# Side-chain choices at a nanobody interface with a DUF2017 protein

The target is a DUF2017 domain-containing protein from Ereboglobus: MSRIEITLSLKIVAPLLDLLKATADELKTQLAVQLHPPANGDDAEMDEMWRDSLLSTQNEGVGVLLALFDGNFFETGVVTINAAESMQIIRACTALRLQMRLRQLADIPDETLEQGIGDFDALQPAARRALMAYMFLATLQELIIRHFEP

The starting binder is a nanobody (VHH): QVQLVESGGGLVQAGGSLRLSCAASGFNPITAEMGWYRQAPGKEREFVAAIIWILEITYYADSVKGRFTISRDNAKNTVYLQMNSLKPEDTAVYYCAVRRSSFVRMGRGYLYWGQGTQVTVSS

The predicted pose of the binder on its target:
Amino acid sequence: MSRIEITLSLKIVAPLLDLLKATADELKTQLAVQLHPPANGDDAEMDEMWRDSLLSTQNEGVGVLLALFDGNFFETGVVTINAAESMQIIRACTALRLQMRLRQLADIPDETLEQGIGDFDALQPAARRALMAYMFLATLQELIIRHFEP
Amino acid sequence: QVQLVESGGGLVQAGGSLRLSCAASGFNPITAEMGWYRQAPGKEREFVAAIIWILEITYYADSVKGRFTISRDNAKNTVYLQMNSLKPEDTAVYYCAVRRSSFVRMGRGYLYWGQGTQVTVSS
């Protein structure tokens, strides 16, 4: 199979897109995954070129993810994910989720996320929206993995 | 303990419609993935449709796309399968299923099953 179609609730997902876009804007100048530059010497120019390359790769993937929410999505709620884009989308979801962990979800312990939140309605509205966006991205990753796993 | 009770099955003419219901209890559905599977005589149980409860993300087997709709009622802890344009090939026992997940990892829990409800589509 070369693609998957997923039907999303426009009512639920459309409000999350503002947060996804804001997080993507933050990632234009920040690597979500910290990587160590190649060793040897104090070469600031080489380190900057290496970082710029990683940022470009990260943000190309984020662009592919955001492109899923096109006119067809707003008309029908349907997004289509091609096998060729799948790894870029998975990595973009990871980048956005890591950035959300640093920002809107910074005060929620990892254990609470893993075990579930017993009082979801008691969270501040911004935290609830961020958690919904975080779960949305995790769900996309899992559906891609399930669909293309042999 | 998780409990799933299906209802709404029956006998229907080809081209007709049925609505299946699955009442759920014994778990917090907030991160649950709920769905429908079916098993025809002599065949393996196959996926039909699923919904991610809190997000209302739905997906379907190719054989039912455009004909079947999965939905939920949050107040009743109930999942529905609206089956339209039914064909004899849709004849099967339909099972409600649930998989509990977390906000970090979706789809990692075991499937819990209901008893099943028979759907028979005559030609």
């Amino acid at each position: 199979m070369s693609r998957i179609e997923i039907t999303l609730s426009l009512k639920i997902v459309a409000p999350l897109l503002d947060l996804l876009k804001a997080t993507a804007d933050e990632l234009k100048t920040q690597l979500a995954v910290q990587l160590h530059p190649p060793a040897n010497g104090d070469d600031a120019e080489m380190d900057e070129m290496w970082r710029d390359s990683l940022l470009s790769t990260q943000n190309e993937g984020v662009g592919v993810l955001l492109a899923l929410f096109d006119g067809n999505f707003f008309e029908t709620g349907v997004v289509t994910i091609n096998a060729a884009e799948s790894m870029q989308i998975i990595r973009a979801c990871t980048a956005l989720r890591l950035q959300m962990r640093l920002r809107q979800l910074a005060d929620i312990p990892d254990e609470t996320l893993e075990q579930g939140i017993g009082d979801f309605d008691a969270l501040q509205p911004a935290a609830r929206r961020a958690l919904m966006a975080y779960m949305f991205l995790a769900t996309l990753q899992e559906l891609i993995i399930r669909h293309f796993e042999p | 303990q998780v409990q799933l009770v299906e209802s709404g099955g029956g006998l229907v003419q080809a081209g007709g419609s049925l609505r299946l219901s699955c009442a759920a209890s014994g778990f917090n559905p907030i991160t649950a993935e709920m769905g429908w599977y079916r098993q025809a005589p002599g065949k393996e149980r196959e996926f039909v449709a699923a919904i991610i409860w809190i997000l209302e993300i739905t997906y379907y087997a190719d054989s039912v796309k455009g004909r079947f709709t999965i939905s939920r009622d949050n107040a009743k802890n109930t999942v529905y399968l609206q089956m339209n344009s039914l064909k004899p090939e849709d004849t099967a026992v339909y099972y409600c299923a649930v998989r509990r997940s977390s906000f970090v990892r979706m789809g990692r829990g075991y499937l819990y099953w209901g008893q099943g409800t028979q759907v028979t589509v005559s030609s």

The site is largely helical. Binder CDR2 covers target M132, M135, F136 and T139 and pairs with a strand at target T7. CDR3 reaches target L113, E114 and F120, while binder E33 and R108 form salt bridges with target R146 and E142, respectively.

Numbering is sequential along each chain and follows no antibody scheme. Every substitution is in the binder, and each mutant is built on and compared with the running best, initially the starting design. All structures and effects are computed, and none has been confirmed by experiment.

## 1. T58Y/R108F

T58Y/R108F reduces predicted binding. Position 58 loses its backbone hydrogen bond to target T7, and F108 cannot replace the salt bridge to target E142. The pose also shifts, and either substitution could be responsible.

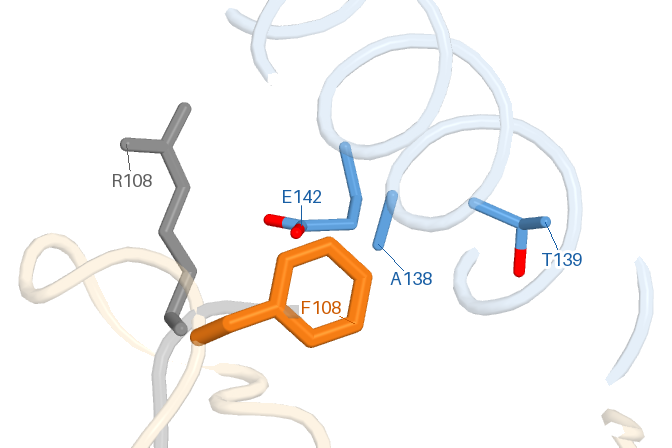
R108F near target T139 and E142, with the old binder laid onto the new pose; close-ups show the old side chain in gray, the new in orange and target residues in blue. In every panel, a dashed line is a polar contact in that particular model; the text follows the consensus of the predictions, so the two can differ.

## 2. F103L

With F103L, the modelled interaction gets weaker. The phenylalanine lies against target L113, G116, I117, F120, L131 and M135. Leucine keeps only the last two, adds target Y134, and exchanges a backbone hydrogen bond to target L113 for one to target R97. CDR2 also loses its strand pairing, so the cost may lie beyond position 103.

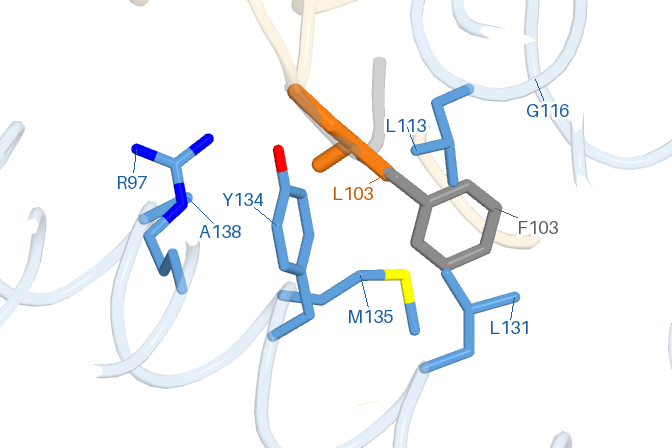
F103L among target R97, L113, L131, Y134 and M135.

## 3. I54F/Y59D

I54F/Y59D is predicted to be deleterious. F54 keeps target M132 and M135 but loses target F120. The short D59 engages target H147, giving up the tyrosine's packing against target L143 and hydrogen bond to target R146. The two effects cannot be separated.

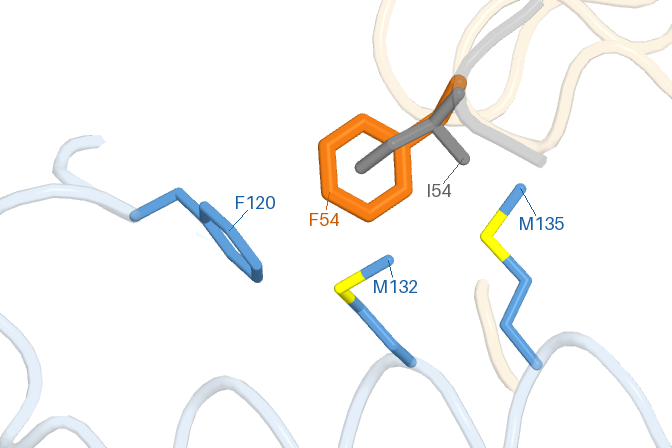
I54F beside target F120, M132 and M135.

## 4. I54L/E56G

Predicted binding is essentially unchanged by I54L/E56G. Leucine covers the same hydrophobic patch as isoleucine, target F120, M132 and M135. Glycine gives up a hydrogen bond to target S9 and only grazes target I12, suggesting that these glutamate contacts contribute little.

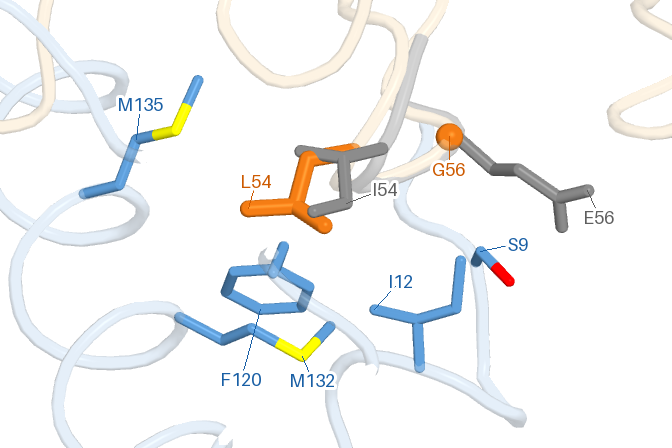
I54L/E56G with target S9, I12, F120, M132 and M135.

## 5. G107S

G107S is predicted to be neutral. The serine's backbone makes a hydrogen bond to target R146, while neighboring binder M106 loses its packing against target M135 and A138. Gain and loss may cancel.

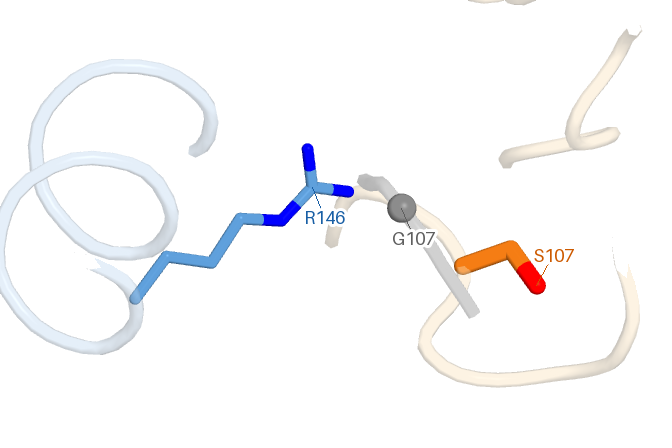
G107S next to target R146.

## 6. S102R

S102R weakens the modelled interaction. Serine rests against target E114, but arginine hardly engages it despite the opposite charge. The backbone bonds from binder F103 to target L113 and from binder T58 to target T7 disappear, suggesting that the long side chain unsettles the fit.

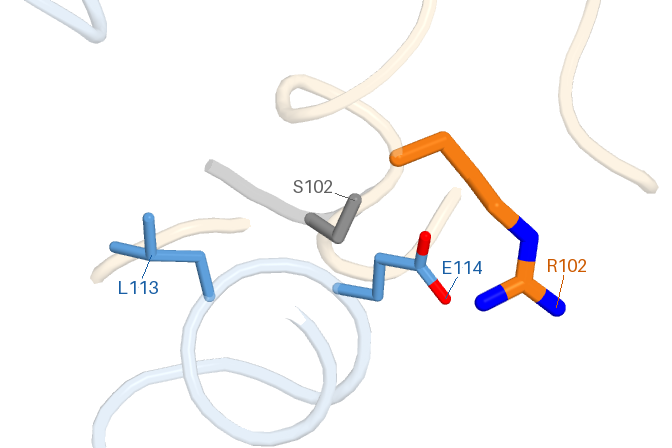
S102R beside target L113 and E114.

## 7. I57M

I57M improves predicted binding. Methionine retains the isoleucine's contacts with target L8, F136 and T139 and also reaches target I6 and L143. Its longer, flexible chain probably fills the hydrophobic space between strand and helix more completely. This mutant becomes the running best, and I57M is carried forward.

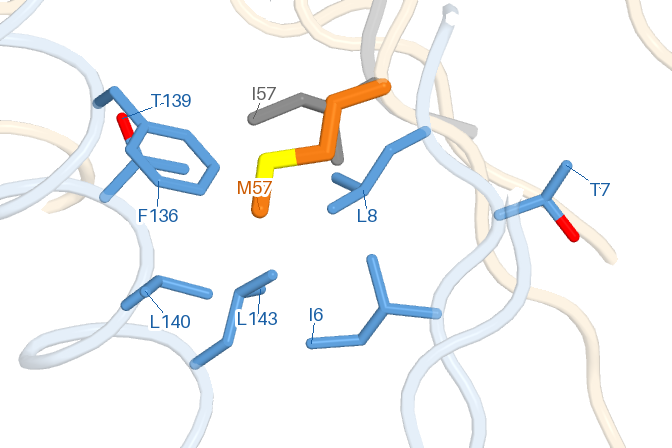
I57M among target I6, L8, F136, T139 and L143.

## 8. S102E

Predicted binding is reduced with S102E. In the running best, the serine hydrogen-bonds to the backbone of target E114. Glutamate still touches that residue but loses the bond. Since both charges fare poorly here, size or hydrogen-bond geometry is a likelier explanation than charge alone.

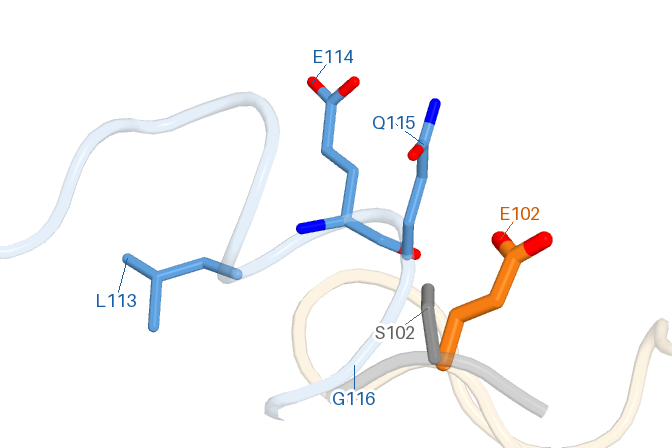
S102E alongside target L113, E114, Q115 and G116.

## 9. F103V/M106E

F103V/M106E makes the modelled interaction much weaker. V103 sits against target L113 and Y134 but lacks the backbone bond to the former. E106 abandons the methionine's contacts with target M135, A138 and T139. A carboxylate plausibly suits that mostly nonpolar surface poorly, although this pair does not isolate its effect.

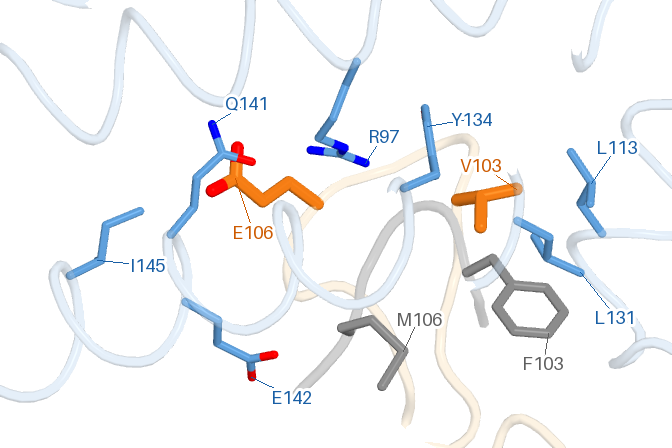
F103V/M106E with target R97, L113, Y134 and E142.

## 10. L55P/V104A

L55P/V104A is predicted to be strongly deleterious. Beforehand, L55 contacts target M135 and F136, and V104 contacts target L113 and E114. The mutant cannot be placed reliably, so its contacts offer no explanation. In general, proline restricts a loop's backbone and alanine removes packing surface.

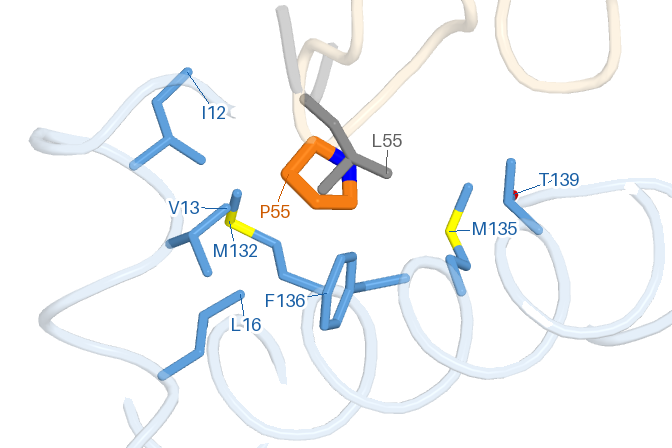
L55P near target I12, M132, M135 and F136.

## 11. S102F

S102F greatly reduces predicted binding. The ring lies against target T139 and E142, away from the serine's partner, target E114. Binder F103 loses its backbone bond to target L113 and part of its packing. Again, a larger residue at 102 appears to displace CDR3.

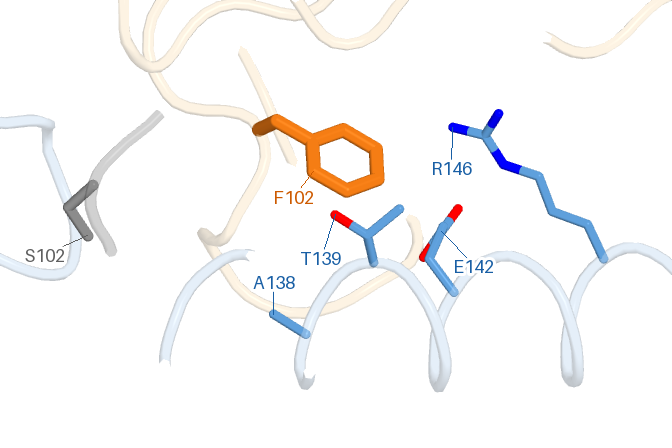
S102F near target T139 and E142, with the old binder laid onto the new pose.

## 12. V104L/M106R

The modelled interaction gets weaker with V104L/M106R. L104 keeps target E114 but loses target L113 and the backbone hydrogen bond to target R97. R106, like E106 before it, finds no stable partner. This fits a nonpolar preference at 106, though neither charge is tested alone.

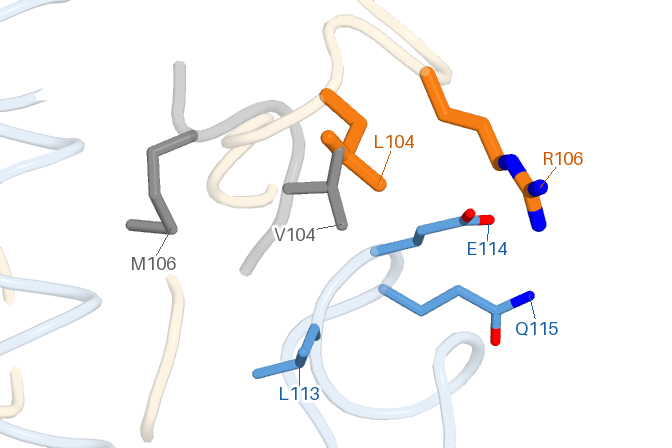
V104L/M106R near target L113, E114 and Q115, with the old binder superimposed on the new pose.

## 13. F103T

F103T leaves predicted binding about unchanged, and the running best keeps its phenylalanine. Threonine makes no lasting target contact, giving up both the ring's packing and the backbone bond to target L113. The contacts do not explain this tolerance, which warns against assuming that a well-packed residue is essential.

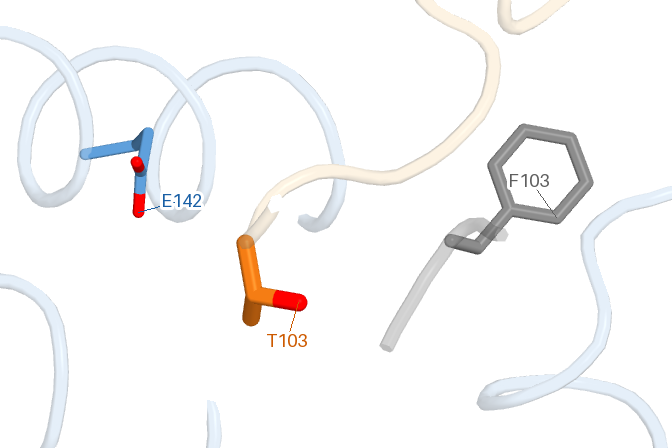
F103T and target E142, with the old binder laid onto the new pose.

## 14. E56W/R99Y

Predicted binding is sharply reduced by E56W/R99Y. W56 touches target I12 as glutamate does, and Y99 replaces a like-charge approach to target R146 with packing. Locally this looks harmless, but binder I30 loses target F120, binder S102 loses target E114, and binder F103 loses its backbone bond to target L113. Either aromatic residue may be disturbing the loops.

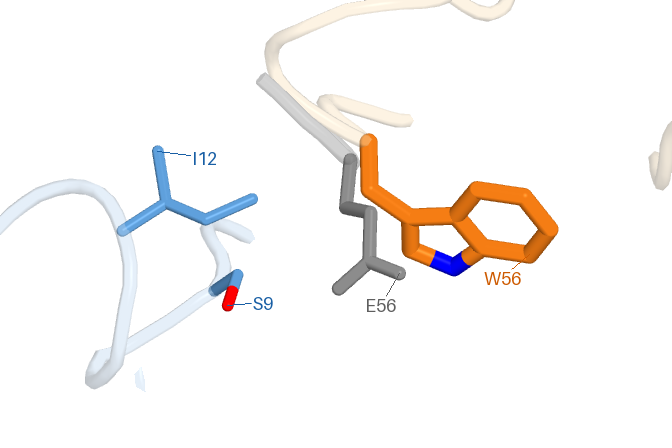
E56W beside target S9 and I12.

## 15. Y59Q

Y59Q is predicted to be highly deleterious. Glutamine only brushes target L143 and does not reproduce the hydrogen bond to target R146, and some CDR3 packing is lost too. This single substitution shows the tyrosine's importance, probably because its ring supplies hydrophobic surface while positioning the hydroxyl.

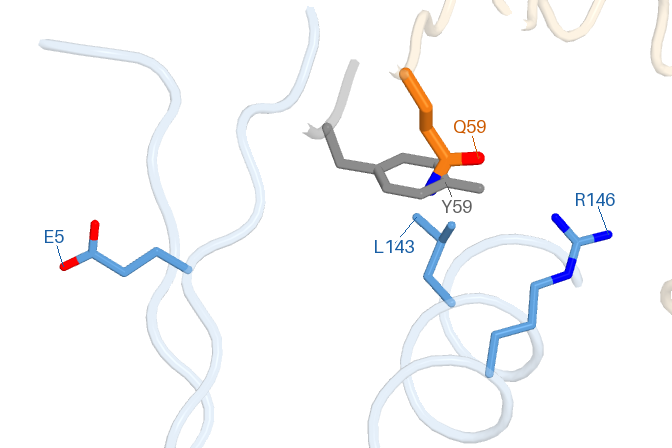
Y59Q with target E5, L143 and R146.

## 16. F103L

F103L, now on the I57M background, again weakens the modelled interaction. This time the backbone bond to target L113 survives, but contacts with target I117 and F120 go, and binder M106 loses target M135. Lost packing alone cannot explain the result, since threonine loses more and is tolerated.

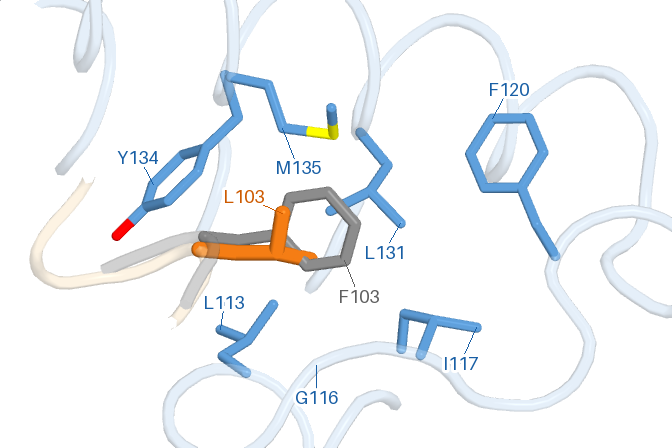
F103L among target L113, I117, F120, L131 and M135.

## 17. T58V/F103V

With T58V/F103V, the modelled interaction gets stronger. V58 preserves the backbone bond to target T7 and adds packing against it, consistent with valine's liking for strands. V103 keeps the backbone bond to target L113 and contacts target L113, L131, Y134 and M135, leaving target G116, I117 and F120. Binder I30 also gains target M135.

Neither substitution can take sole credit, and both join I57M in the running best. That V103 is accommodated here points toward M106E as the likelier problem in mutant 9.

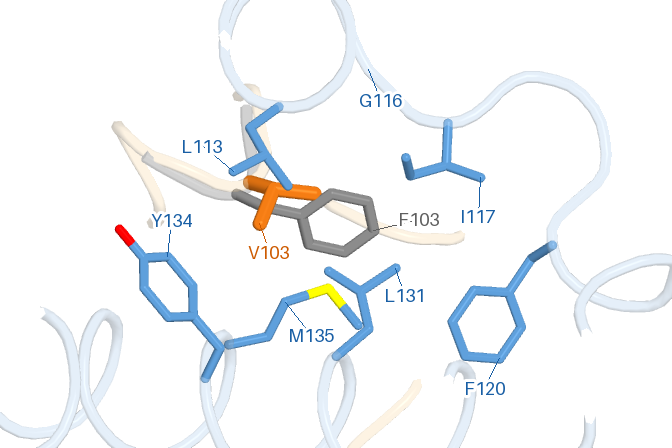
F103V among target L113, F120, L131, Y134 and M135.

## 18. R108E

R108E reduces predicted binding and is not kept. In the running best, the arginine only skims target E142, so there is little contact to lose. Glutamate places a negative charge near that carboxylate, making repulsion a plausible cause.

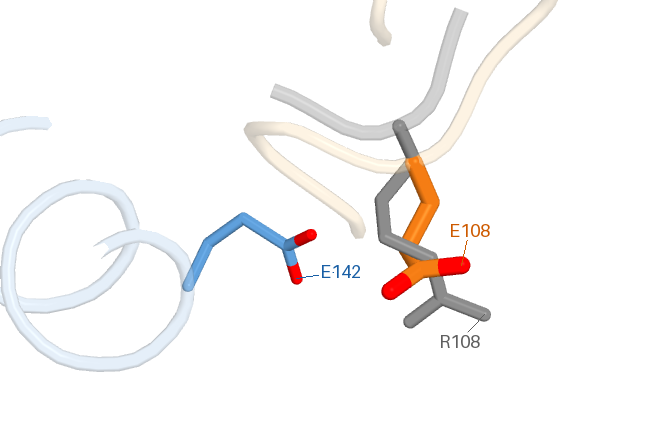
R108E next to target E142.

## The final design and what the target wants

The best design overall carries I57M/T58V/F103V: QVQLVESGGGLVQAGGSLRLSCAASGFNPITAEMGWYRQAPGKEREFVAAIIWILEMVYYADSVKGRFTISRDNAKNTVYLQMNSLKPEDTAVYYCAVRRSSVVRMGRGYLYWGQGTQVTVSS

Its predicted binding is improved over the start, and its interface is modelled with moderate confidence.

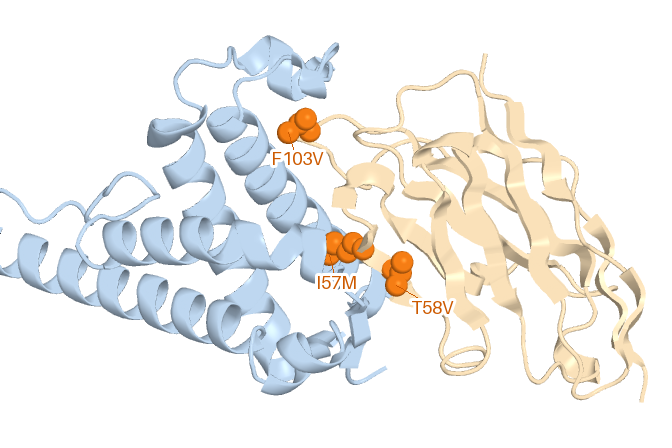
The final complex, with the target in pale blue, the binder in pale orange and the side chains of I57M/T58V/F103V as orange spheres.

The predictions favor a hydrophobic CDR2 surface, formed by binder I52, I54, L55 and M57, against the helix carrying target M132 to L143. The clearest preferences are a long, flexible methionine at 57 and a tyrosine at 59 that reaches target L143 and R146. A beta-branched residue at binder 58 suits backbone pairing with target T7. In CDR1, binder I30 adds nonpolar packing and E33 pairs with target R146, though neither is varied.

In CDR3, the predictions favor a small serine at 102 beside target E114 and, less certainly, valine at 104 and a nonpolar methionine at 106. Binder 103 follows no simple size rule: phenylalanine and threonine fare alike, leucine fares worse, and valine is favored in combination with V58.

The binder changes to avoid are larger side chains at 102, loss of the tyrosine at 59, and a negative charge at 108 near target E142. Paired substitutions also caution against charge at 106 and against the combinations T58Y/R108F, L55P/V104A and E56W/R99Y.